# Designing a minibinder against an NADPH-dependent FMN reductase-like protein

The target is an NADPH-dependent FMN reductase-like domain-containing protein.

Target sequence: MKIVAFGASNSSTSINKALASYAANQIDGAEVKVLDLNDYQVPMFSEDTEKEIGQAEGAKAFLADLEQADAIIVSFAEHNGSYTAAYKNLFDWSTRIERNVFQEKPVVYLATSPGPGGAQTVLAAATGSAPYFGAKVKASLSVPSFYDNFDLEAGTFRNAEIEQQLKQAVGEISATAVIA

Starting binder sequence: QDYEPFLAEIPDESLRNFVRYLLAEMRKAAGSVNFSPAQMREMIRKARAFFYSDFDDVDALVRELLRLQ

Computed backbone of the complex, before any changes:
Amino acid sequence: MKIVAFGASNSSTSINKALASYAANQIDGAEVKVLDLNDYQVPMFSEDTEKEIGQAEGAKAFLADLEQADAIIVSFAEHNGSYTAAYKNLFDWSTRIERNVFQEKPVVYLATSPGPGGAQTVLAAATGSAPYFGAKVKASLSVPSFYDNFDLEAGTFRNAEIEQQLKQAVGEISATAVIA
Amino acid sequence: QDYEPFLAEIPDESLRNFVRYLLAEMRKAAGSVNFSPAQMREMIRKARAFFYSDFDDVDALVRELLRLQ
């Protein structure tokens, strides 16, 4: 099973990228590819720019990588109650090529933040719009207070209850773990 | 230097743990941390503002905090 995972952020040290990577690696036997949104450079979306350049090359590359996946894990960073500008911009360009950005694939949606909010607002927005964009959301999970709950050095959760919730969430896309 | 007395004044355990994490990261980046009491209180103020924000670039925060020294 090929899993594509990414943090919906362009930070090189994104905690959402770290969480998405951890989650994907909990699936035994999975071939995991972790994307970095900085690899998919696109200009600021505008209809004027689209008239000039057509489809953005970074968005073509992003969609091609999603197409290779059997399942997708996304962890959303939240900026000002919404998506990060980097993710939203790449996403908007991607919809100009294919509105079903997630191509009817199973997805797990995560979100985390350093503080107690856990990026719940952007997680709810992404989950609510998922069917419109071809994402079959199998589970969603907000992880508040990332540094309190997750040990980056050890690569493991400090909170066993949240860790169990995460493993259950990703198990929804692993046929062997869930169906048994 | 022992900053635990300052951390003890923070009522929220999660914020207290976040400040400990930041201090550890600053020590990794700079080798040592030498805050006066006033600088330490300013460090905590900045950490609290970040902790309750919707932003998450901790490396940028660490670089900013190191400039307090």
């Amino acid at each position: 099973m090929k899993i594509v995972a990414f943090g919906a952020s362009n930070s090189s040290t994104s905690i959402n990228k770290a969480l998405a990577s951890y989650a994907a690696n909990q699936i035994d036997g999975a071939e995991v590819k972790v994307l970095d949104l900085n690899d998919y450079q696109v200009p600021m979306f505008s209809e004027d720019t689209e008239k000039e350049i057509g489809q953005a090359e970074g968005a073509k590359a992003f969609l091609a990588d999603l197409e290779q996946a059997d399942a997708i894990i996304v962890s959303f960073a939240e900026h000002n109650g919404s998506y990060t500008a980097a993710y939203k911009n790449l996403f908007d360009w991607s919809t100009r090529i294919e509105r079903n950005v997630f191509q009817e694939k199973p997805v797990v949606y995560l979100a985390t933040s350093p503080g107690p909010g856990g990026a719940q607002t952007v997680l709810a927005a992404a989950t609510g719009s998922a069917p419109y964009f071809g994402a079959k959301v199998k589970a969603s999970l907000s992880v508040p207070s990332f540094y309190d709950n997750f040990d980056l050095e050890a690569g493991t959760f400090r909170n066993a209850e949240i860790e169990q919730q995460l493993k259950q969430a990703v198990g929804e896309i692993s046929a062997t773990a869930v169906i048994a | 230097q022992d900053y635990e007395p300052f951390l003890a004044e923070i009522p929220d355990e999660s914020l207290r743990n976040f400040v400990r994490y930041l201090l550890a990261e600053m020590r990794k980046a700079a080798g040592s941390v030498n805050f006066s009491p006033a600088q330490m209180r300013e460090m905590i103020r900045k950490a609290r503002a970040f902790f309750y924000s919707d932003f998450d670039d901790v490396d940028a925060l660490v670089r900013e905090l190191l400039r307090l020294q």

All structures here are computed, and the effect of each sequence change is inferred from those predictions rather than measured.

1. With the starting binder as the template, what do F to S at position 50 and F to V at position 55 do? The candidate is expected to be a weaker binder. In the template, F50 on helix 3 rests against target P114, and F55 in the following loop against target H79 and N80. The candidate cannot be placed reliably, perhaps because two broad rings give way to small side chains. The template stays.

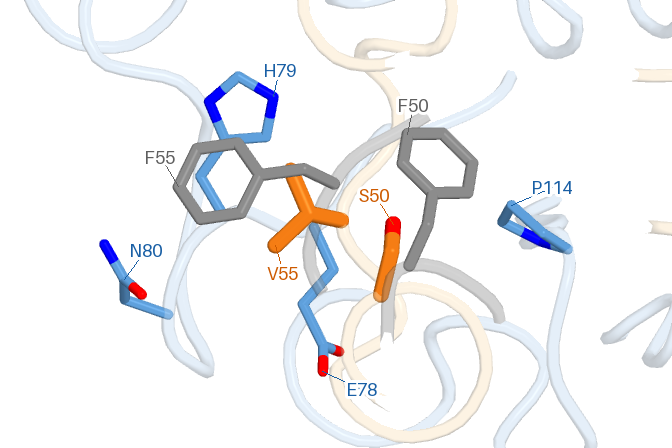
Binder replacements F to S at 50 and F to V at 55, with old side chains gray, new ones orange, and target E78, H79, N80 and P114 blue. In every panel, a dashed line is a polar contact in that particular model; the text goes by what most predictions agree on, which may be fewer bonds.

2. What about F to W at position 18 with F to Y at position 51? Weaker binding is predicted. Binder F18, on helix 2, touches target P114 and Y147, while F51, on helix 3, lies along target P114, G115 and P116. Both replacements add bulk and might crowd the fit, but with no dependable model of the complex, neither can be singled out.

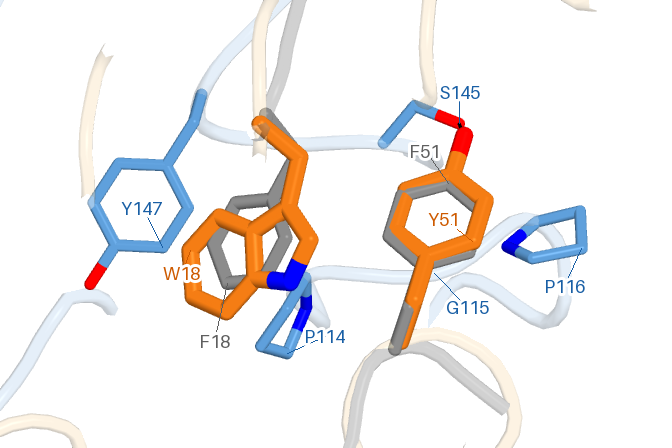
F to W at 18 and F to Y at 51, with target P114, G115, P116 and Y147.

3. How does the binder fare with D to A at position 54 and D to T at position 57? It is expected to bind more weakly, and its placement becomes uncertain. In the template's loop, D54 contacts target E78, H79 and N80 and hydrogen-bonds to the G81 backbone, while D57 grazes target S11 and T13. Alanine removes a negative charge near E78, but lost polar contacts may outweigh that relief.

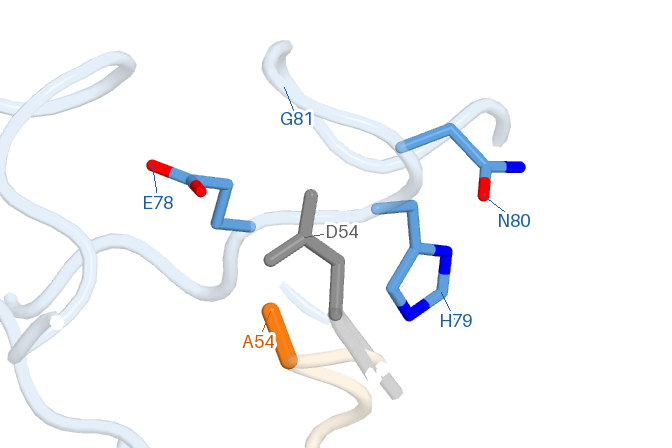
D to A at 54, with target E78, H79, N80 and G81.

4. What follows from K to L at position 28? This candidate is expected to be a weaker binder, with no clear position on the target. K28, on helix 2, only brushes target E153. Opposite charges attract without close packing, so the lysine may contribute more than its slight contact suggests.

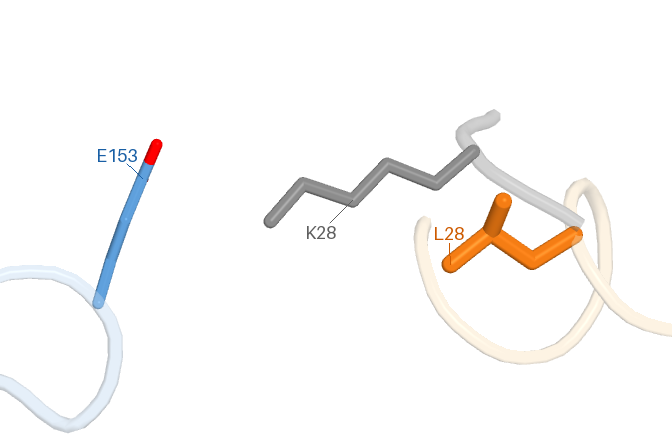
K to L at 28, with target E153.

5. What happens with F to H at position 18 and F to Y at position 55? The prediction is a weaker binder. Histidine brings a smaller, more polar ring to the position facing target P114 and Y147, and tyrosine adds a hydroxyl to the ring beside target H79 and N80. The resulting complex is too uncertain to separate their effects.

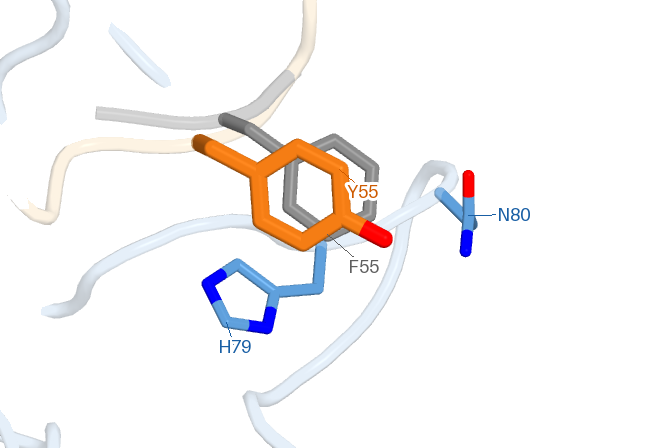
F to Y at 55, with target H79 and N80.

6. What does F to M at position 51 do? Binding is expected to weaken, and no trustworthy arrangement emerges. Binder F51 covers target P114 to P116, and its backbone hydrogen-bonds to that of G115. Methionine is also hydrophobic, so the result suggests that this proline-glycine surface prefers a flat ring to a flexible chain.

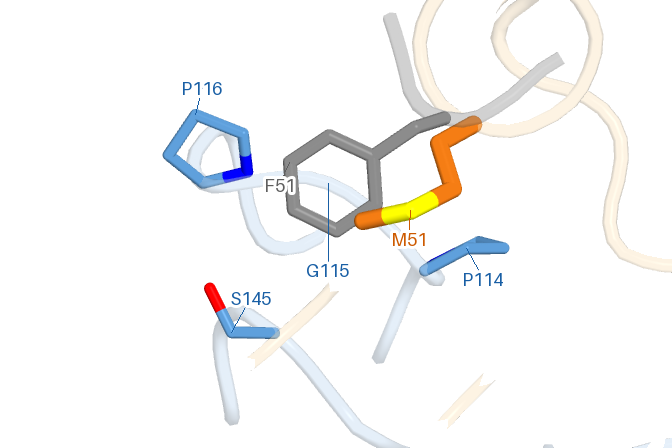
F to M at 51, with target P114, G115 and P116.

7. How about Y to A at position 52 with D to K at position 54? A weaker binder is expected. Alanine removes the helix 3 ring that leans on target P116, and lysine reverses the charge beside target E78. That reversal looks attractive on paper, yet the candidate has no reliable placement. The lost ring, the lost aspartate or both could be responsible.

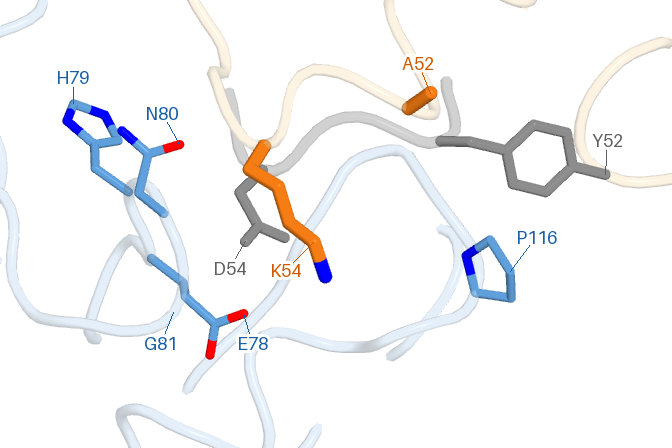
Y to A at 52 and D to K at 54, with target E78, H79, N80 and P116.

8. What comes of D to E at position 56 and D to P at position 59? The candidate is expected to be a much stronger binder and becomes the template. In the loop, D56 touched target I15 and P114 and hydrogen-bonded to N16. The longer E56 hydrogen-bonds to target S9, S14 and N16 and the backbone of I15 and N16, and packs against S14, I15 and A77. Its extra reach plausibly seats the carboxylate among these donors. P59, on helix 4, still touches target T13 but gives up the hydrogen bond to it.

   Elsewhere, binder D54 trades packing against target E78 for contact with G117 and a hydrogen bond to S113. Binder S14 loses its hydrogen bond to target D148, and F18 stops packing against target Y147. Either replacement could contribute to the gain.

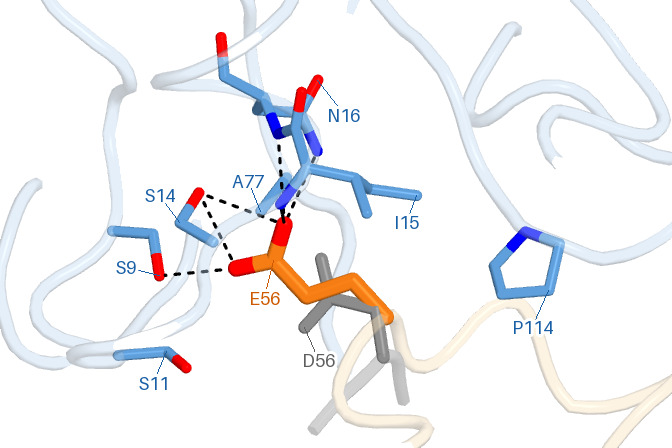
D to E at 56, with target S9, S14, I15, N16 and A77.

9. What is the effect of F to M at position 50 and Y to D at position 52? Predicted binding is much weaker. The template's rings rest on target P114 and P116, whereas the candidate cannot be positioned with confidence. Aromatic faces pair well with proline, and a flexible chain and a small acid may be poor substitutes.

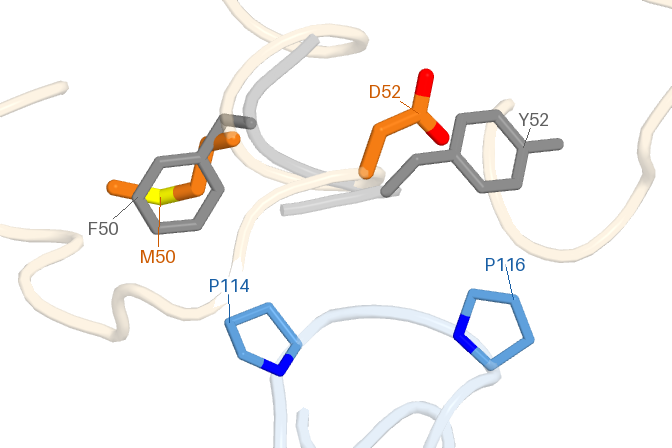
F to M at 50 and Y to D at 52, with target P114 and P116.

10. What about Y to I at position 21 with D to T at position 57? This pair is expected to make a far weaker binder, whose placement is unresolved. In the template, Y21 on helix 2 meets target Y147, and D57 now hydrogen-bonds to target T13. Losing the ring contact or the carboxylate could account for the drop.

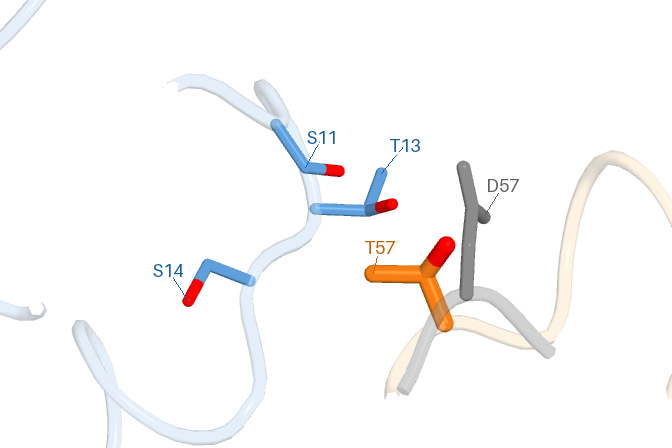
D to T at 57, with target S11, T13 and S14.

11. How do Y to H at position 21 and F to Y at position 55 fare? The candidate is expected to be a stronger binder, and both replacements enter the template. H21 keeps a ring against target Y147. Y55 still packs against target H79 and now hydrogen-bonds to N80, while binder D57 gains a hydrogen bond to target S11. These bonds may explain the gain, though neither replacement is tested alone. Y55 also appeared in candidate 5, so that loss may reflect H18 or the earlier template.

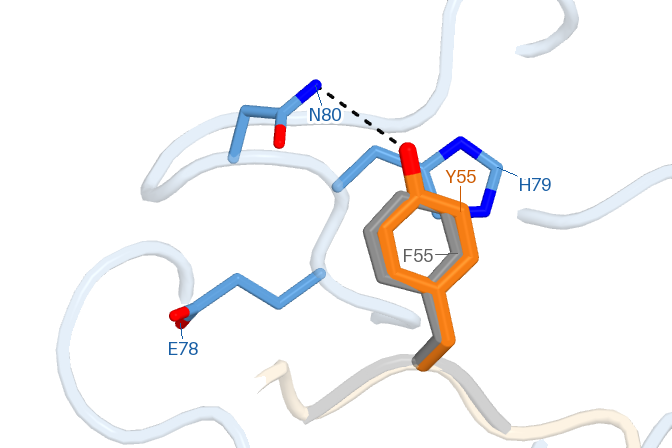
F to Y at 55, with target E78, H79 and N80.

12. What happens with N to K at position 17 and E to Q at position 56? A much weaker binder is predicted, with no dependable complex. N17, on helix 2, only grazes target D148, while E56 holds the hydrogen-bond network around target S9 and S14 to N16. Glutamine keeps the length but loses the charge and swaps an acceptor for a donor. That is a plausible cause, although K17 may contribute.

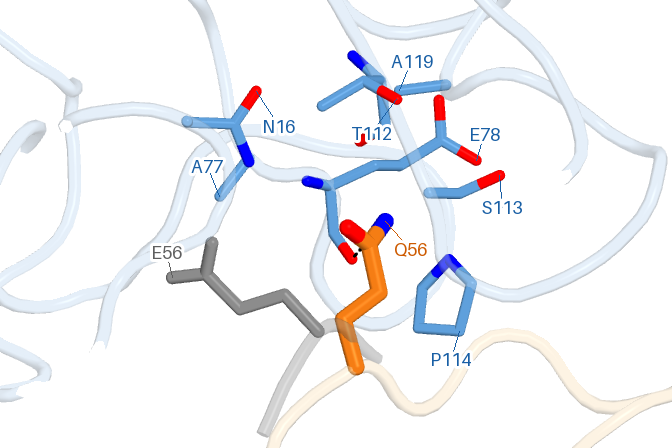
E to Q at 56, with target N16, A77, E78 and S113.

13. What do F to L at position 50 and E to M at position 56 do? Binding is expected to be far weaker, and the binder's position is again unclear. Leucine removes the ring on target P114, and methionine cannot reproduce glutamate's hydrogen bonds. Either loss could matter.

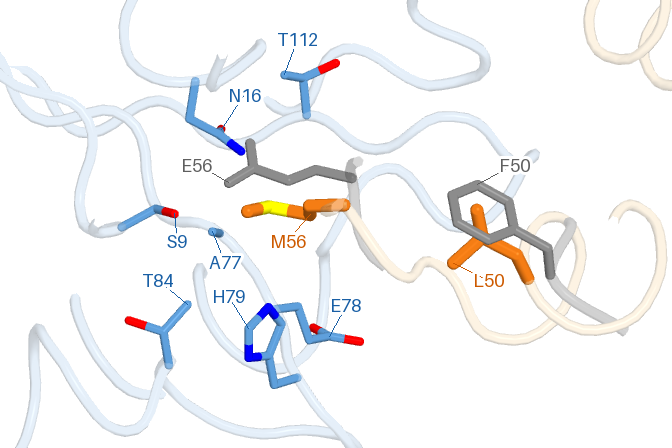
F to L at 50 and E to M at 56, with target S9, N16, A77 and H79.

14. What follows from N to R at position 17? The candidate is expected to be a stronger binder and takes over as the template. Where asparagine made only glancing contact with target D148, arginine packs against it and forms a salt bridge. As the only replacement, R17 earns the credit, probably through its reach and positive charge.

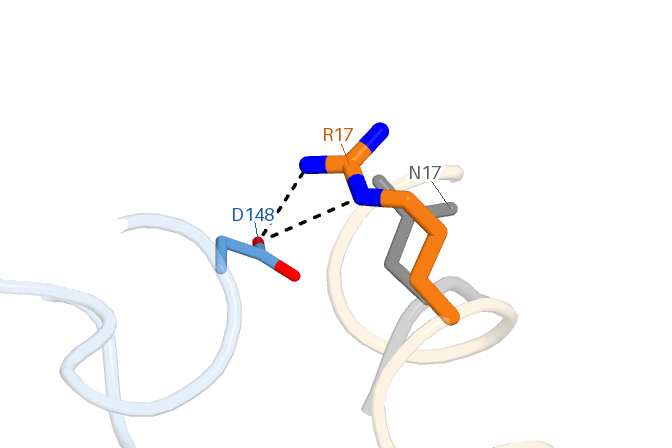
N to R at 17, with target D148.

15. How about F to Y at position 51 with L to F at position 61? Predicted binding is about the same, so the template stays. Y51 covers target P114, G115 and P116 as phenylalanine did, and position 61, on helix 4, has no lasting target contact before or after. This tolerance of Y51 suggests that candidate 2 suffered from W18 or from its earlier template.

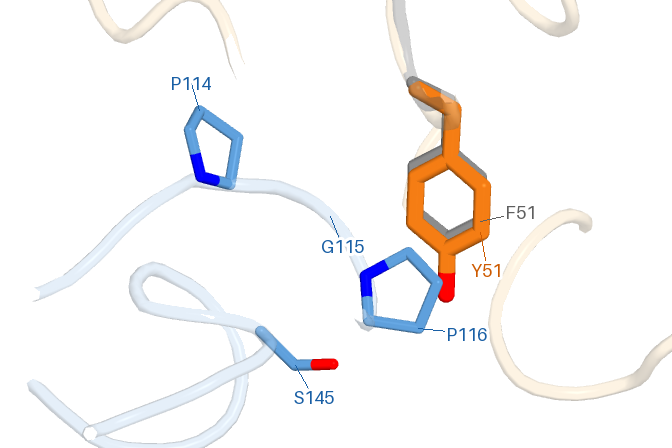
F to Y at 51, with target P114, G115, P116 and S145.

16. What comes of F to Y at position 51 with E to Q at position 64? The candidate is expected to bind about as well as the template, which is kept. Y51 again preserves the contacts with target P114 to P116, apparently gaining nothing from its hydroxyl. Neither residue at position 64, on helix 4, engages the target consistently.

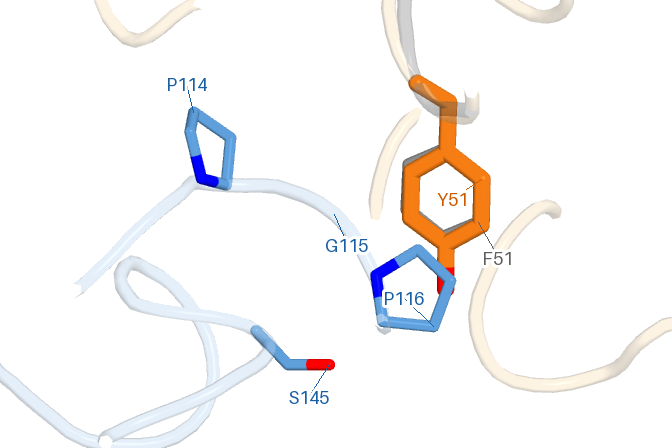
F to Y at 51, with target P114, G115, P116 and S145.

17. What is the effect of R to N at position 17 and P to D at position 59? A much weaker binder is expected. N17 gives up the salt bridge and only skims target D148, while D59 keeps contact with target T13 and regains a hydrogen bond to it. The drop seems larger than arginine's earlier gain, hinting that proline helps too. The contacts do not explain why, though its rigidity may steady the start of helix 4.

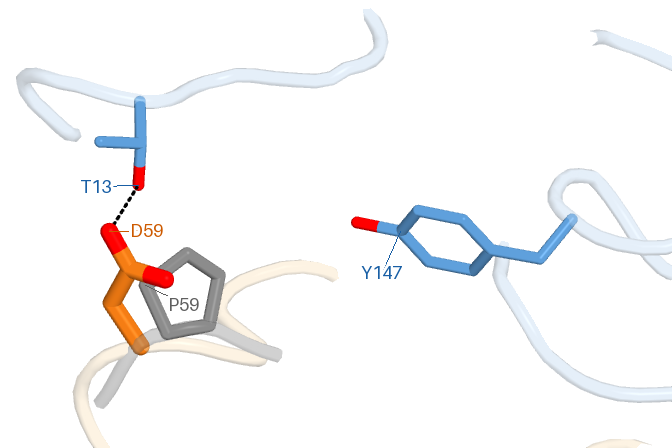
P to D at 59, with target T13 and Y147.

18. What does E to Q at position 64 do alone? Expected binding is essentially unchanged, and the template stays. Neither side chain keeps up contact with the target, which probably explains why this charge matters little.

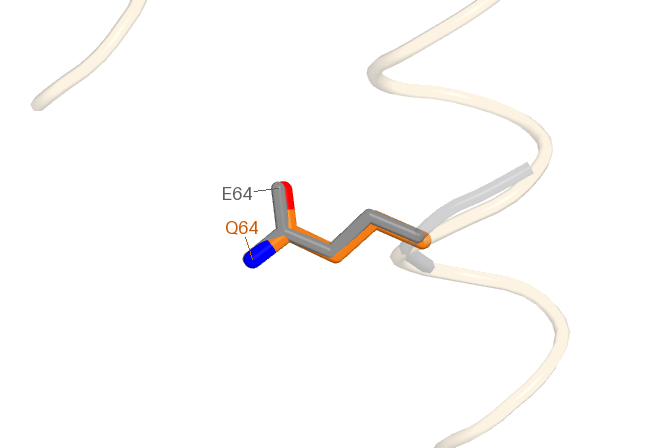
E to Q at 64, with no target residue close enough to be drawn.

The best design is candidate 14, which carries R17, H21, Y55, E56 and P59. Its interface is modelled with confidence, and it is expected to be a much stronger binder than the starting design.

Final binder sequence: QDYEPFLAEIPDESLRRFVRHLLAEMRKAAGSVNFSPAQMREMIRKARAFFYSDYEDVPALVRELLRLQ

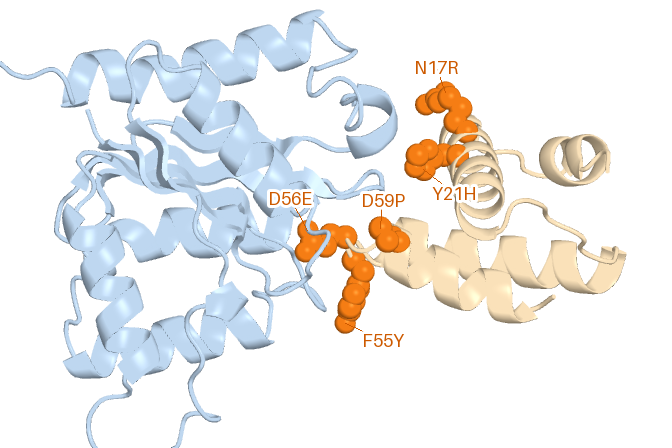
The final complex, with the target pale blue, the binder pale orange and side chains that differ from the start as orange spheres.

The predictions favor an acidic binder loop flanked by rings. Glutamate at 56 reaches the hydrogen-bond donors of target S9 and S14 to N16. D57 bonds to target S11 and T13, and D54 to target S113 and the G117 and A119 backbone, despite lying near E78. Y55 meets target H79 and N80, and proline at 59 rests on target T13.

On the helices, they favor aromatic side chains at 18, 50, 51 and 52 against target P114 to P116, with either F or Y at 51. A ring at 21 and valine at 58 meet target Y147, while R17 and K28 form salt bridges with target D148 and E153. The replacements tried at 61 and 64 make little predicted difference.

The predictions argue against methionine at 51 and leucine at 28, each tested alone. With less certainty, because the replacements came in pairs, they also discourage removing the other rings, swapping F18 for W or H, or giving up the acids at 54, 56 and 57.